Mutations in a minibinder against a YkgJ family protein

The target is a YkgJ family cysteine cluster protein from Planctomycetaceae.

Target sequence: MFDSEQQREEFDRAVDEIYDWVDAQVRAASPRCEISGRCCKFREYGHRLYITAVESERLQQAELPDDRRDWTVEQVRQQCPYQVQGRCTAREHRPLGCRIYFCDPSFDEKSCEITEEALNRLKRIHEEFDQPWIYQDLASYLGRESGK

Starting binder sequence: STQRVAEEILRLMMEGRLSPVIANRLRDLTVMSGRLSRREIEEGFDHAIGIVERFKKKHGERPNFQIHLENAKEIRRLLFEALAQ

Here is the predicted structure of the unmutated complex.
């Protein structure tokens, strides 16, 4: 994947800069969200969270709770395993989608602006570092296959 | 069926033909459609489509936003066909 550890560290810093920019945009907009963890309740709200393979690798640096480590793909598609008691335990390792999803409709237009710019920046650094753009449902990365 | 419409939204998003934020909003509407009035569904689509229209106007006529607009309108059509069954 990367030719050197230094190259990997440079890529990771570029991702962090994108995430920091996103967080700053969200703070400035001050969106309301009265339903904690809605972005992580995939089945209940009918959405899928898509992340890149590199985002998944970074997310998995956050420790999974013991009772969530063996969840199947189907279970993760119902709810993110990092959501515990209404809180996201992944915190700083959260991928892009987790940082910009809010239930406040007045934020939707700004959220779209932030998302399109952030995705464009993510795609550019994937190209710059010669990394494949693999963008799949979060559950396909975190869930165990049936029969394992 | 409304399940088929929800699957089409995902396909368009995966193909880069519908933005993730818009896709999530349209999936929310589709999944909740049995609990929403026709007016509430129409207002939800108007909201999402309005966002895409303003983006297209703000950033010029970029091909991605025109494709996103067309797809959002097609999803609306498909959902109301499904609900009329």
């Amino acid at each position: 994947m990367f030719d050197s550890e230094q190259q990997r560290e440079e890529f990771d810093r570029a991702v962090d800069e994108i995430y920091d920019w996103v967080d700053a945009q969200v703070r400035a907009a001050s969106p309301r969200c009265e339903i904690s963890g809605r972005c992580c309740k995939f089945r209940e709200y009918g959405h899928r969270l898509y992340i890149t393979a590199v985002e998944s690798e970074r997310l998995q640096q956050a420790e999974l709770p013991d009772d969530r480590r063996d969840w199947t793909v189907e279970q993760v598609r119902q709810q993110c395993p990092y959501q515990v008691q209404g809180r996201c335990t992944a915190r700083e390792h959260r991928p892009l989608g987790c940082r910009i999803y809010f239930c406040d409709p007045s934020f939707d237009e700004k959220s779209c602006e932030i998302t399109e710019e952030a995705l464009n920046r993510l795609k550019r650094i994937h190209e710059e570092f010669d990394q494949p753009w693999i963008y799949q449902d979060l559950a396909s990365y975190l869930g165990r296959e049936s029969g394992k | 069926s409304t399940q088929r419409v929800a699957e089409e939204i995902l396909r368009l998003m995966m193909e880069g033909r519908l933005s993730p934020v818009i896709a999530n909003r349209l999936r929310d509407l589709t999944v909740m459609s049995g609990r929403l009035s026709r007016r509430e569904i129409e207002e939800g689509f108007d909201h999402a489509i309005g966002i895409v229209e303003r983006f297209k106007k703000k950033h010029g006529e970029r091909p991605n936003f025109q494709i996103h607009l067309e797809n959002a309108k097609e999803i609306r059509r498909l959902l109301f066909e499904a609900l009329a069954q």

Nothing here is measured in a lab: every structure is computed, and every effect is judged from the predicted interface.

Variant 1. The binder bearing R25A+R54K is predicted to stick less well than its parent, the starting design. Before the change, binder R25 forms a salt bridge with target D108 and hydrogen bonds to the target's F102 backbone, while binder R54 pairs with target E109. Afterward, the binder cannot be placed reliably. A looser hold on these acidic residues may be responsible, but we cannot single out either mutation.

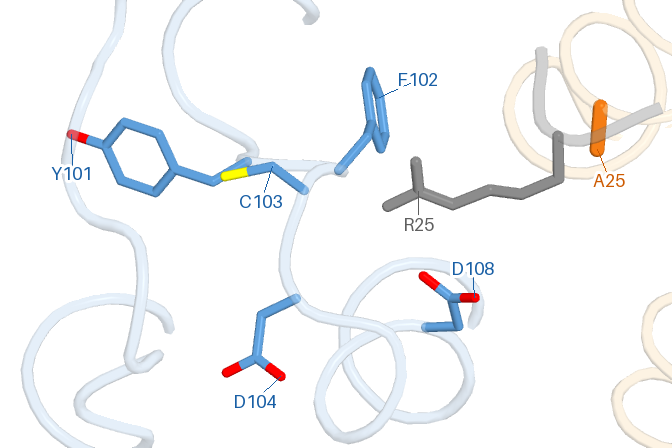
R25A near target Y101, F102, C103, D104 and D108, with the old side chain gray, the new one orange and target residues blue. Here and below, any dashes link polar atoms that lie close in one sampled model; the discussion ignores those that don't recur across predictions.

Variant 2. Consider M13T, which greatly improves predicted binding. Methionine and threonine both rest against target Y50 from helix 1, so the new contacts lie elsewhere: binder P20 reaches Y50, and binder N24 and R27 engage the target's R48. Perhaps a shorter side chain lets helix 2 settle closer. This variant becomes the parent.

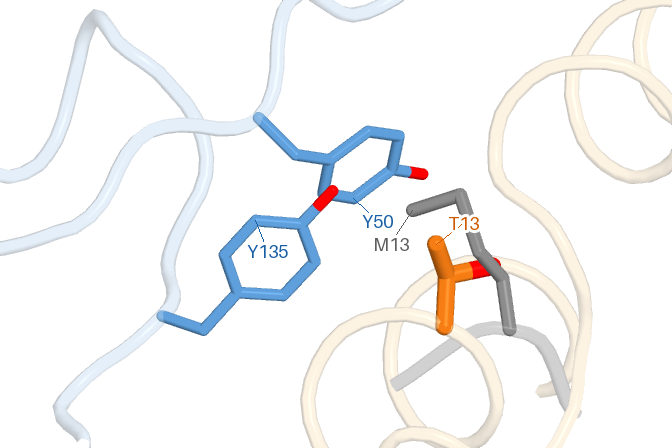
M13T beside target Y50 and Y135.

Variant 3. The I22Y mutation seems to hurt modelled binding badly. The isoleucine, in helix 2, lies against target C112, and with tyrosine there is no dependable docking arrangement. The aromatic ring is probably too large for the space.

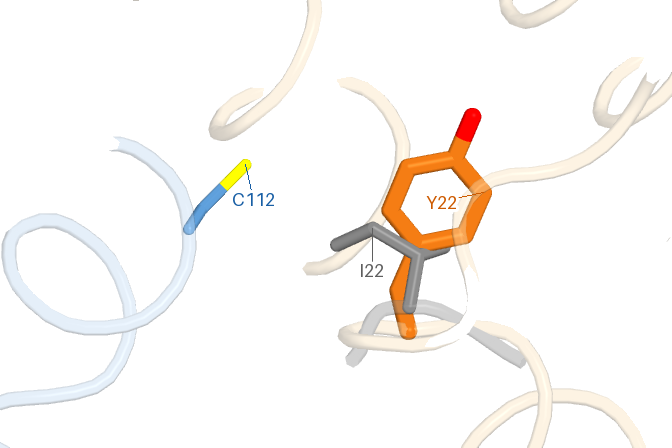
I22Y beside target C112.

Variant 4. When M14R+V31L is introduced, the predicted complex is much weaker. Binder M14 touches target Y50 and Q136, whereas arginine keeps only Q136. The new leucine in helix 2 just grazes target G46, and binder D28 loses its hydrogen bond to target H47. Giving up nonpolar contact with Y50 is a plausible cause, although neither mutation is tested alone.

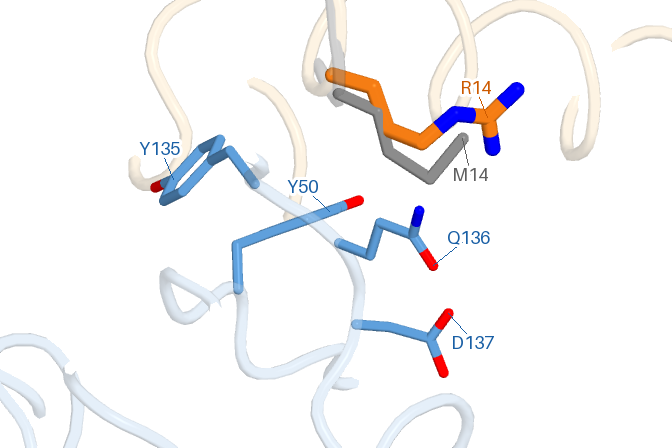
M14R among target Y50, Y135, Q136 and D137.

Variant 5. The binder bearing R54L is expected to hold the target less well than the parent. Leucine still reaches target E109 from helix 3, but cannot replace arginine's salt bridge. That suggests the charge pairing matters here.

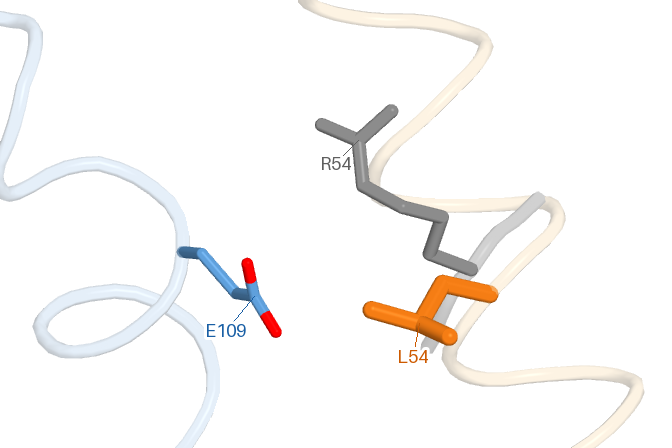
R54L beside target E109.

Variant 6. Consider V21S, which sharply worsens predicted binding. Valine, in helix 2, nestles against target S111, C112 and T115, while serine only brushes the last two. Binder M14 and P20 also come away from target Y50, and P20 picks up target Y135. Valine's nonpolar bulk appears to help seat the surrounding interface.

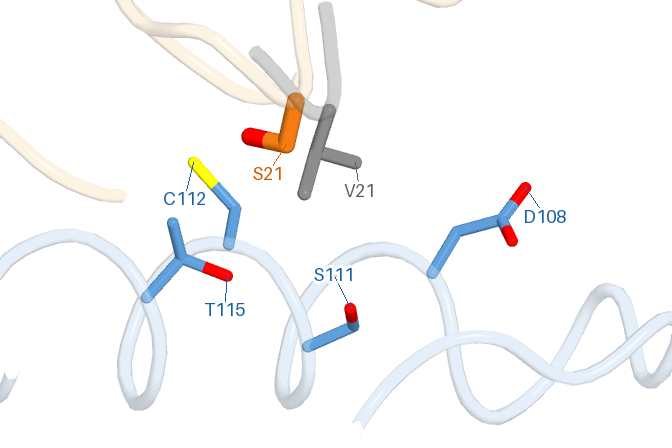
V21S among target D108, S111, C112 and T115.

Variant 7. The L10S mutation seems to help modelled binding. Leucine in helix 1 leans on target R48 and Y50. Serine gives up R48, but stays against Y50 and adds a hydrogen bond to it, which may explain the gain. We carry L10S forward with M13T.

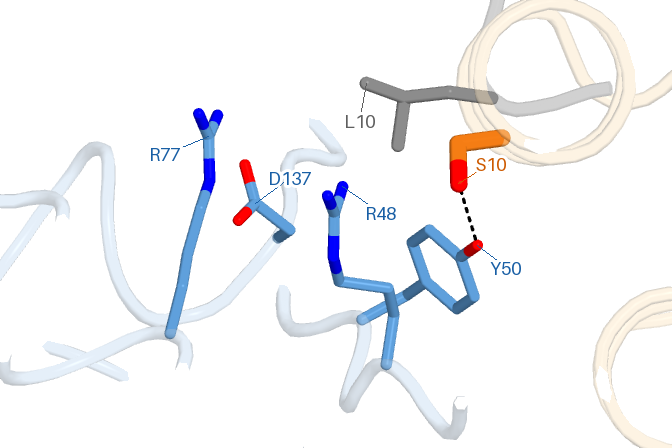
L10S with target R48, Y50, R77 and D137.

Variant 8. When R25H+F55V is introduced, the predicted complex is about as tight as before, so the parent stays. Histidine replaces the salt bridge to target D108 with a hydrogen bond. Valine in helix 3 keeps target C112 and E113 but lets go of E109. Elsewhere, binder R62 gains a salt bridge to target E117 and binder S19 loses its hydrogen bond to target E116, so gains and losses may cancel.

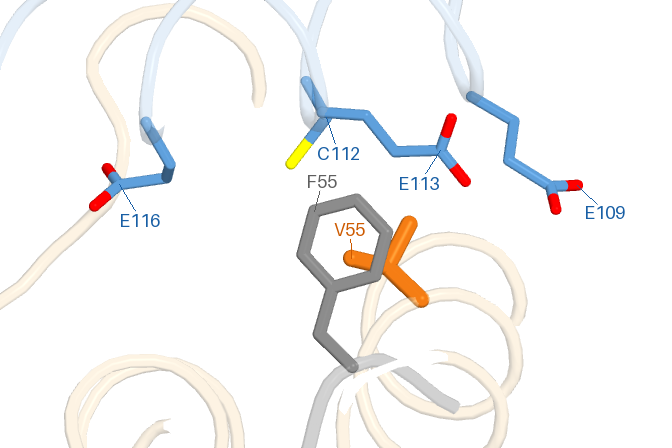
F55V facing target E109, C112, E113 and E116.

Variant 9. The binder bearing M14G+P20A is predicted to stick far less well than the parent. M14 normally covers target Y50 and Q136, and P20 fits against target Y50, T115 and L119. Their smaller replacements make only glancing contacts, and hydrogen bonds to the target's G46 and H47 disappear. Lost nonpolar surface and a more flexible backbone could both contribute.

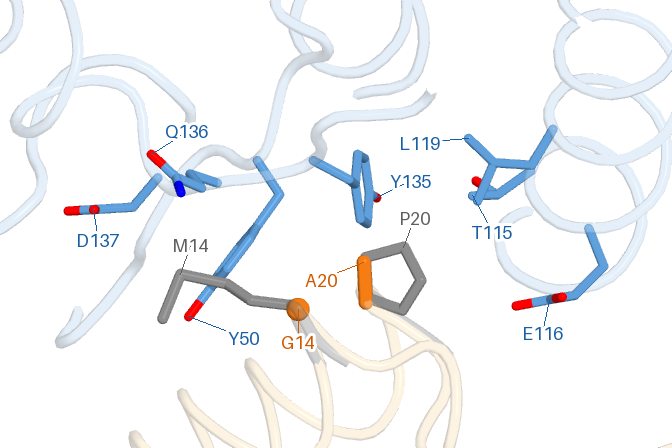
M14G+P20A with target residues including Y50, T115, L119 and Q136.

Variant 10. Consider V21Q+R54Y, which greatly worsens predicted binding. Glutamine hydrogen bonds to target T115 but loses target S111, while tyrosine only skims target E109, without a salt bridge. Both positions have already suffered from single mutations, so either could be costly here.

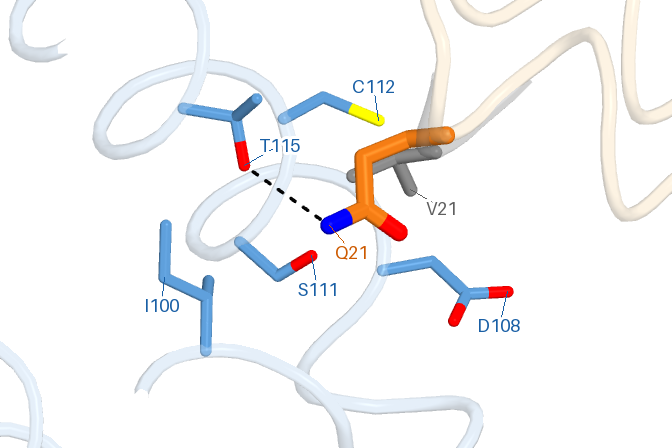
V21Q among target I100, D108, S111, C112 and T115.

Variant 11. The S19N mutation seems to do little to modelled binding and is not kept. In this binder loop, asparagine preserves the hydrogen bond to target E116 and adds packing against target C112 and E116. Binder V21, however, loses touch with target T115, possibly offsetting that gain.

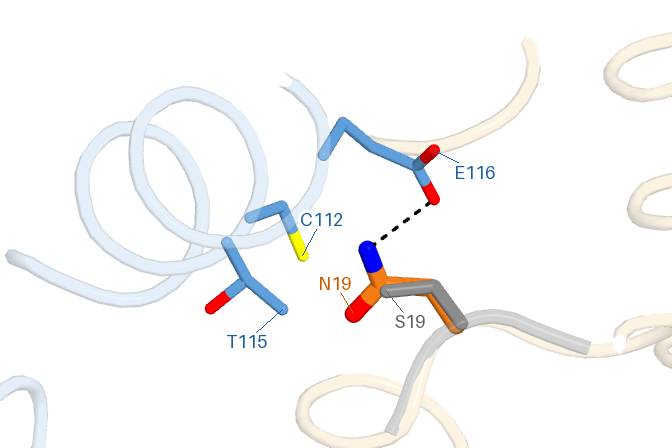
S19N near target C112, T115 and E116.

Variant 12. When R27S is introduced, the predicted complex is hardly different in strength, and the parent stands. Arginine in helix 2 hydrogen bonds to the target's G46 backbone, but also lies against the positively charged target R48. Serine scarcely reaches G46, and binder S10 now hydrogen bonds to R48. That bond and reduced repulsion may balance the loss.

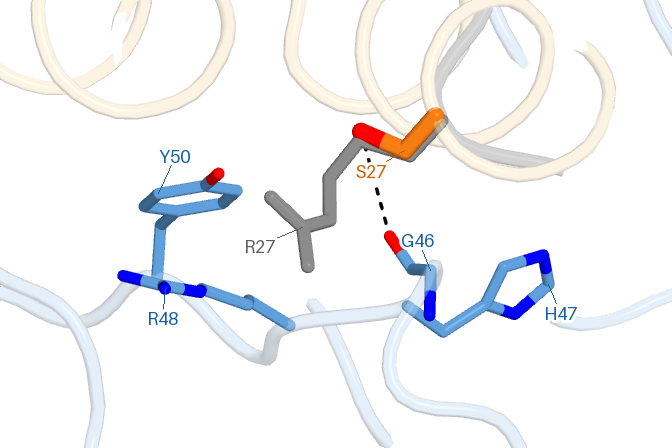
R27S beside target G46, H47, R48 and Y50.

Variant 13. The binder bearing P20N+N24T is expected to hold the target far less well than the parent. Proline supplies nonpolar contact with target Y50, T115 and L119, while N24 touches target H47 and hydrogen bonds to the target's R48 backbone. With both helix 2 residues replaced, no trustworthy placement emerges, leaving no new contacts to interpret.

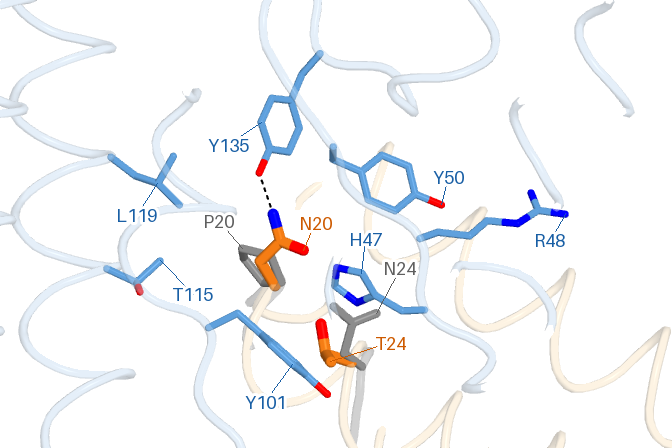
P20N+N24T with target residues including H47, R48, Y50, T115 and L119.

Variant 14. Consider T13A+R25I, which leaves predicted binding about where it was and is not kept. Alanine still meets target Y50, consistent with small size being what counts at position 13. Isoleucine rests on target D108 without a salt bridge, and binder R27 and V31 gain packing on target G46. The charge at position 25 looks dispensable in this setting.

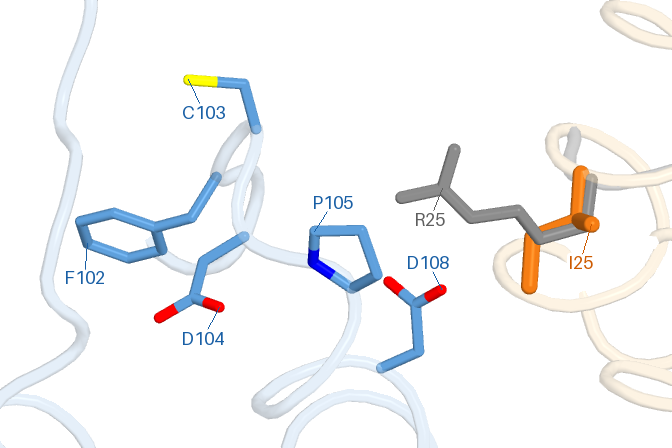
R25I near target F102, C103, D104, P105 and D108.

Variant 15. The H47Y mutation, in the binder's helix 3, seems to hurt modelled binding. Tyrosine keeps histidine's hydrogen bond to target D108 and adds another to the target's P105 backbone. Yet binder F55 pulls away from target E109 and C112, so the larger ring may disturb packing farther along the helix.

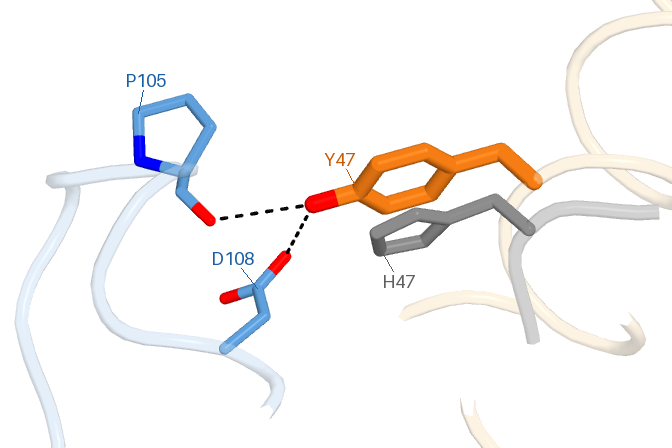
Binder H47Y beside target P105 and D108.

Variant 16. When D28H+F55L is introduced, the predicted complex is tighter. Position 28, in helix 2, switches its hydrogen bond from target H47 to the backbone of target Y45. Leucine retains phenylalanine's contacts with target E109, C112 and E113. Binder H59 now hydrogen bonds to E113, and binder V31 meets target G46. The helices may fit better, though neither mutation can take sole credit. Both join the parent.

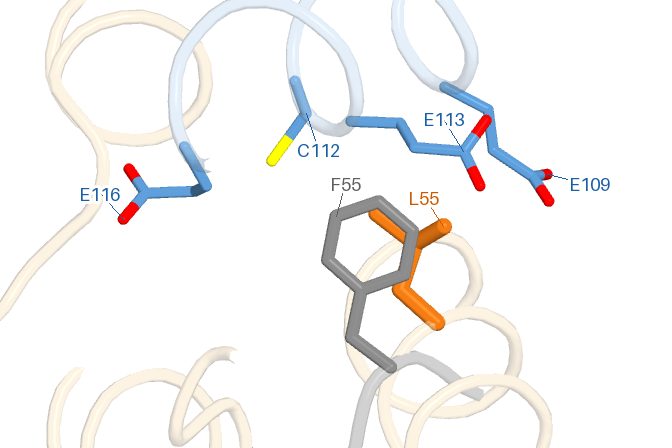
F55L facing target E109, C112, E113 and E116.

Variant 17. The binder bearing R27L+L55K is predicted to stick less well than this parent. Leucine at 27 touches target R48 but loses the hydrogen bond to target G46. Lysine at 55 keeps only target C112, forming no salt bridge with the nearby glutamates. Position 55 may need nonpolar packing more than charge, although the paired mutation leaves that uncertain.

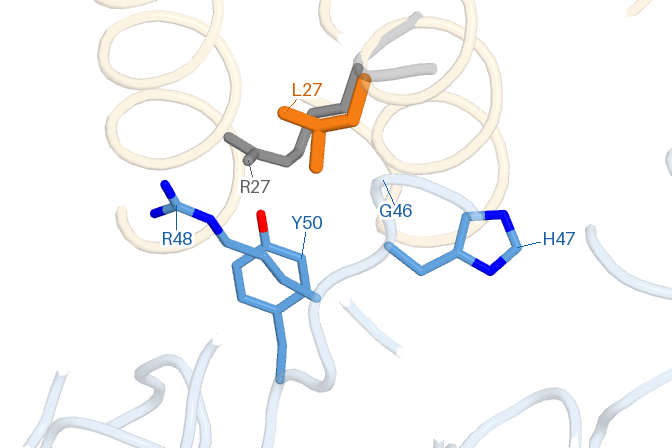
R27L beside target G46, H47, R48 and Y50.

Variant 18. Consider H59S, which leaves predicted binding essentially alone and is not kept. Serine in helix 3 gives up histidine's packing and hydrogen bond with target E113, while binder K58 gains a salt bridge to target E109. Either the histidine contributes little or the lysine compensates.

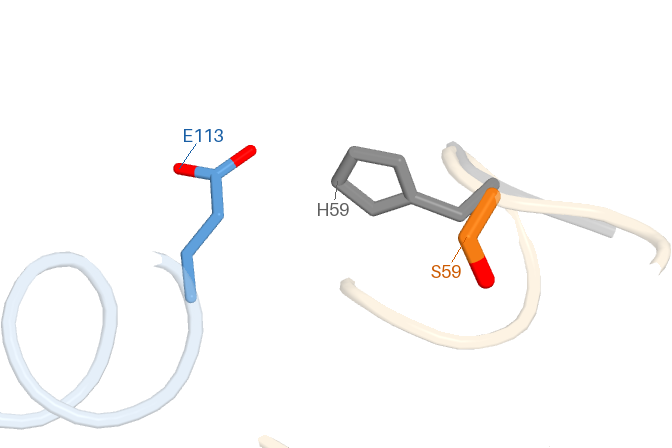
H59S beside target E113.

Variant 19. The F65Y mutation seems to make little difference to modelled binding, so we keep the parent. Either ring lies against target E116 from helix 4, and the added hydroxyl finds no hydrogen bond on the target. Extra contact between binder S19 and E116 brings no evident benefit.

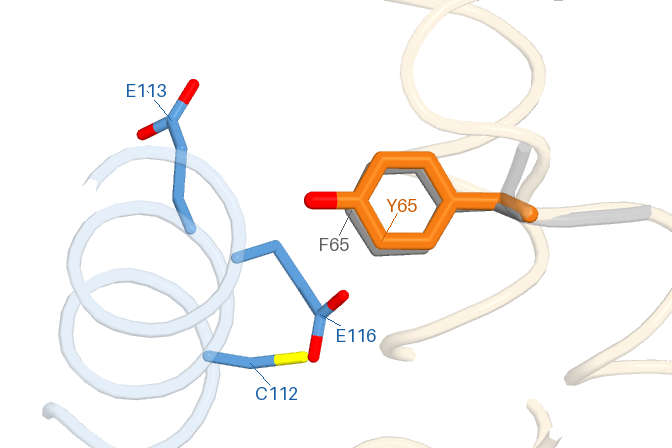
F65Y near target C112, E113 and E116.

The best design overall is variant 16, which carries L10S+M13T+D28H+F55L. Its interface is modelled with confidence, and it is predicted to bind far better than the start.

Final binder sequence: STQRVAEEISRLTMEGRLSPVIANRLRHLTVMSGRLSRREIEEGFDHAIGIVERLKKKHGERPNFQIHLENAKEIRRLLFEALAQ

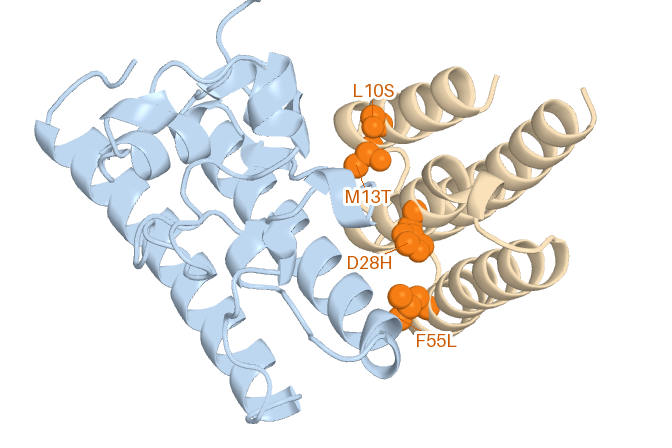
The final complex, with the target pale blue, the binder pale orange and the mutated side chains as orange spheres.

So what does this target want? Around target Y50, the predictions favor a small hydrogen bonding residue at binder position 10 and a small side chain at 13. They also favor keeping binder M14 and P20 for nonpolar contact and N24 for its bond to the target's R48 backbone, though that evidence comes from paired mutations.

Along the target helix bearing C112 and T115, the predictions favor compact nonpolar side chains: binder V21, I22 and, with less certainty, L55. Binder R54 supplies a positive charge for target E109, and binder H47 a hydrogen bond for target D108. Binder H28, which reaches the target's Y45 backbone, is favored in combination with L55. Binder positions 19, 25, 27, 59 and 65 tolerate at least some substitution.

The predictions argue against polar residues at binder position 21, tyrosine at 22 or 47, removing the charge at 54, and shrinking 14 and 20 together. An added hydrogen bond appears to be no substitute for keeping the surrounding packing in place.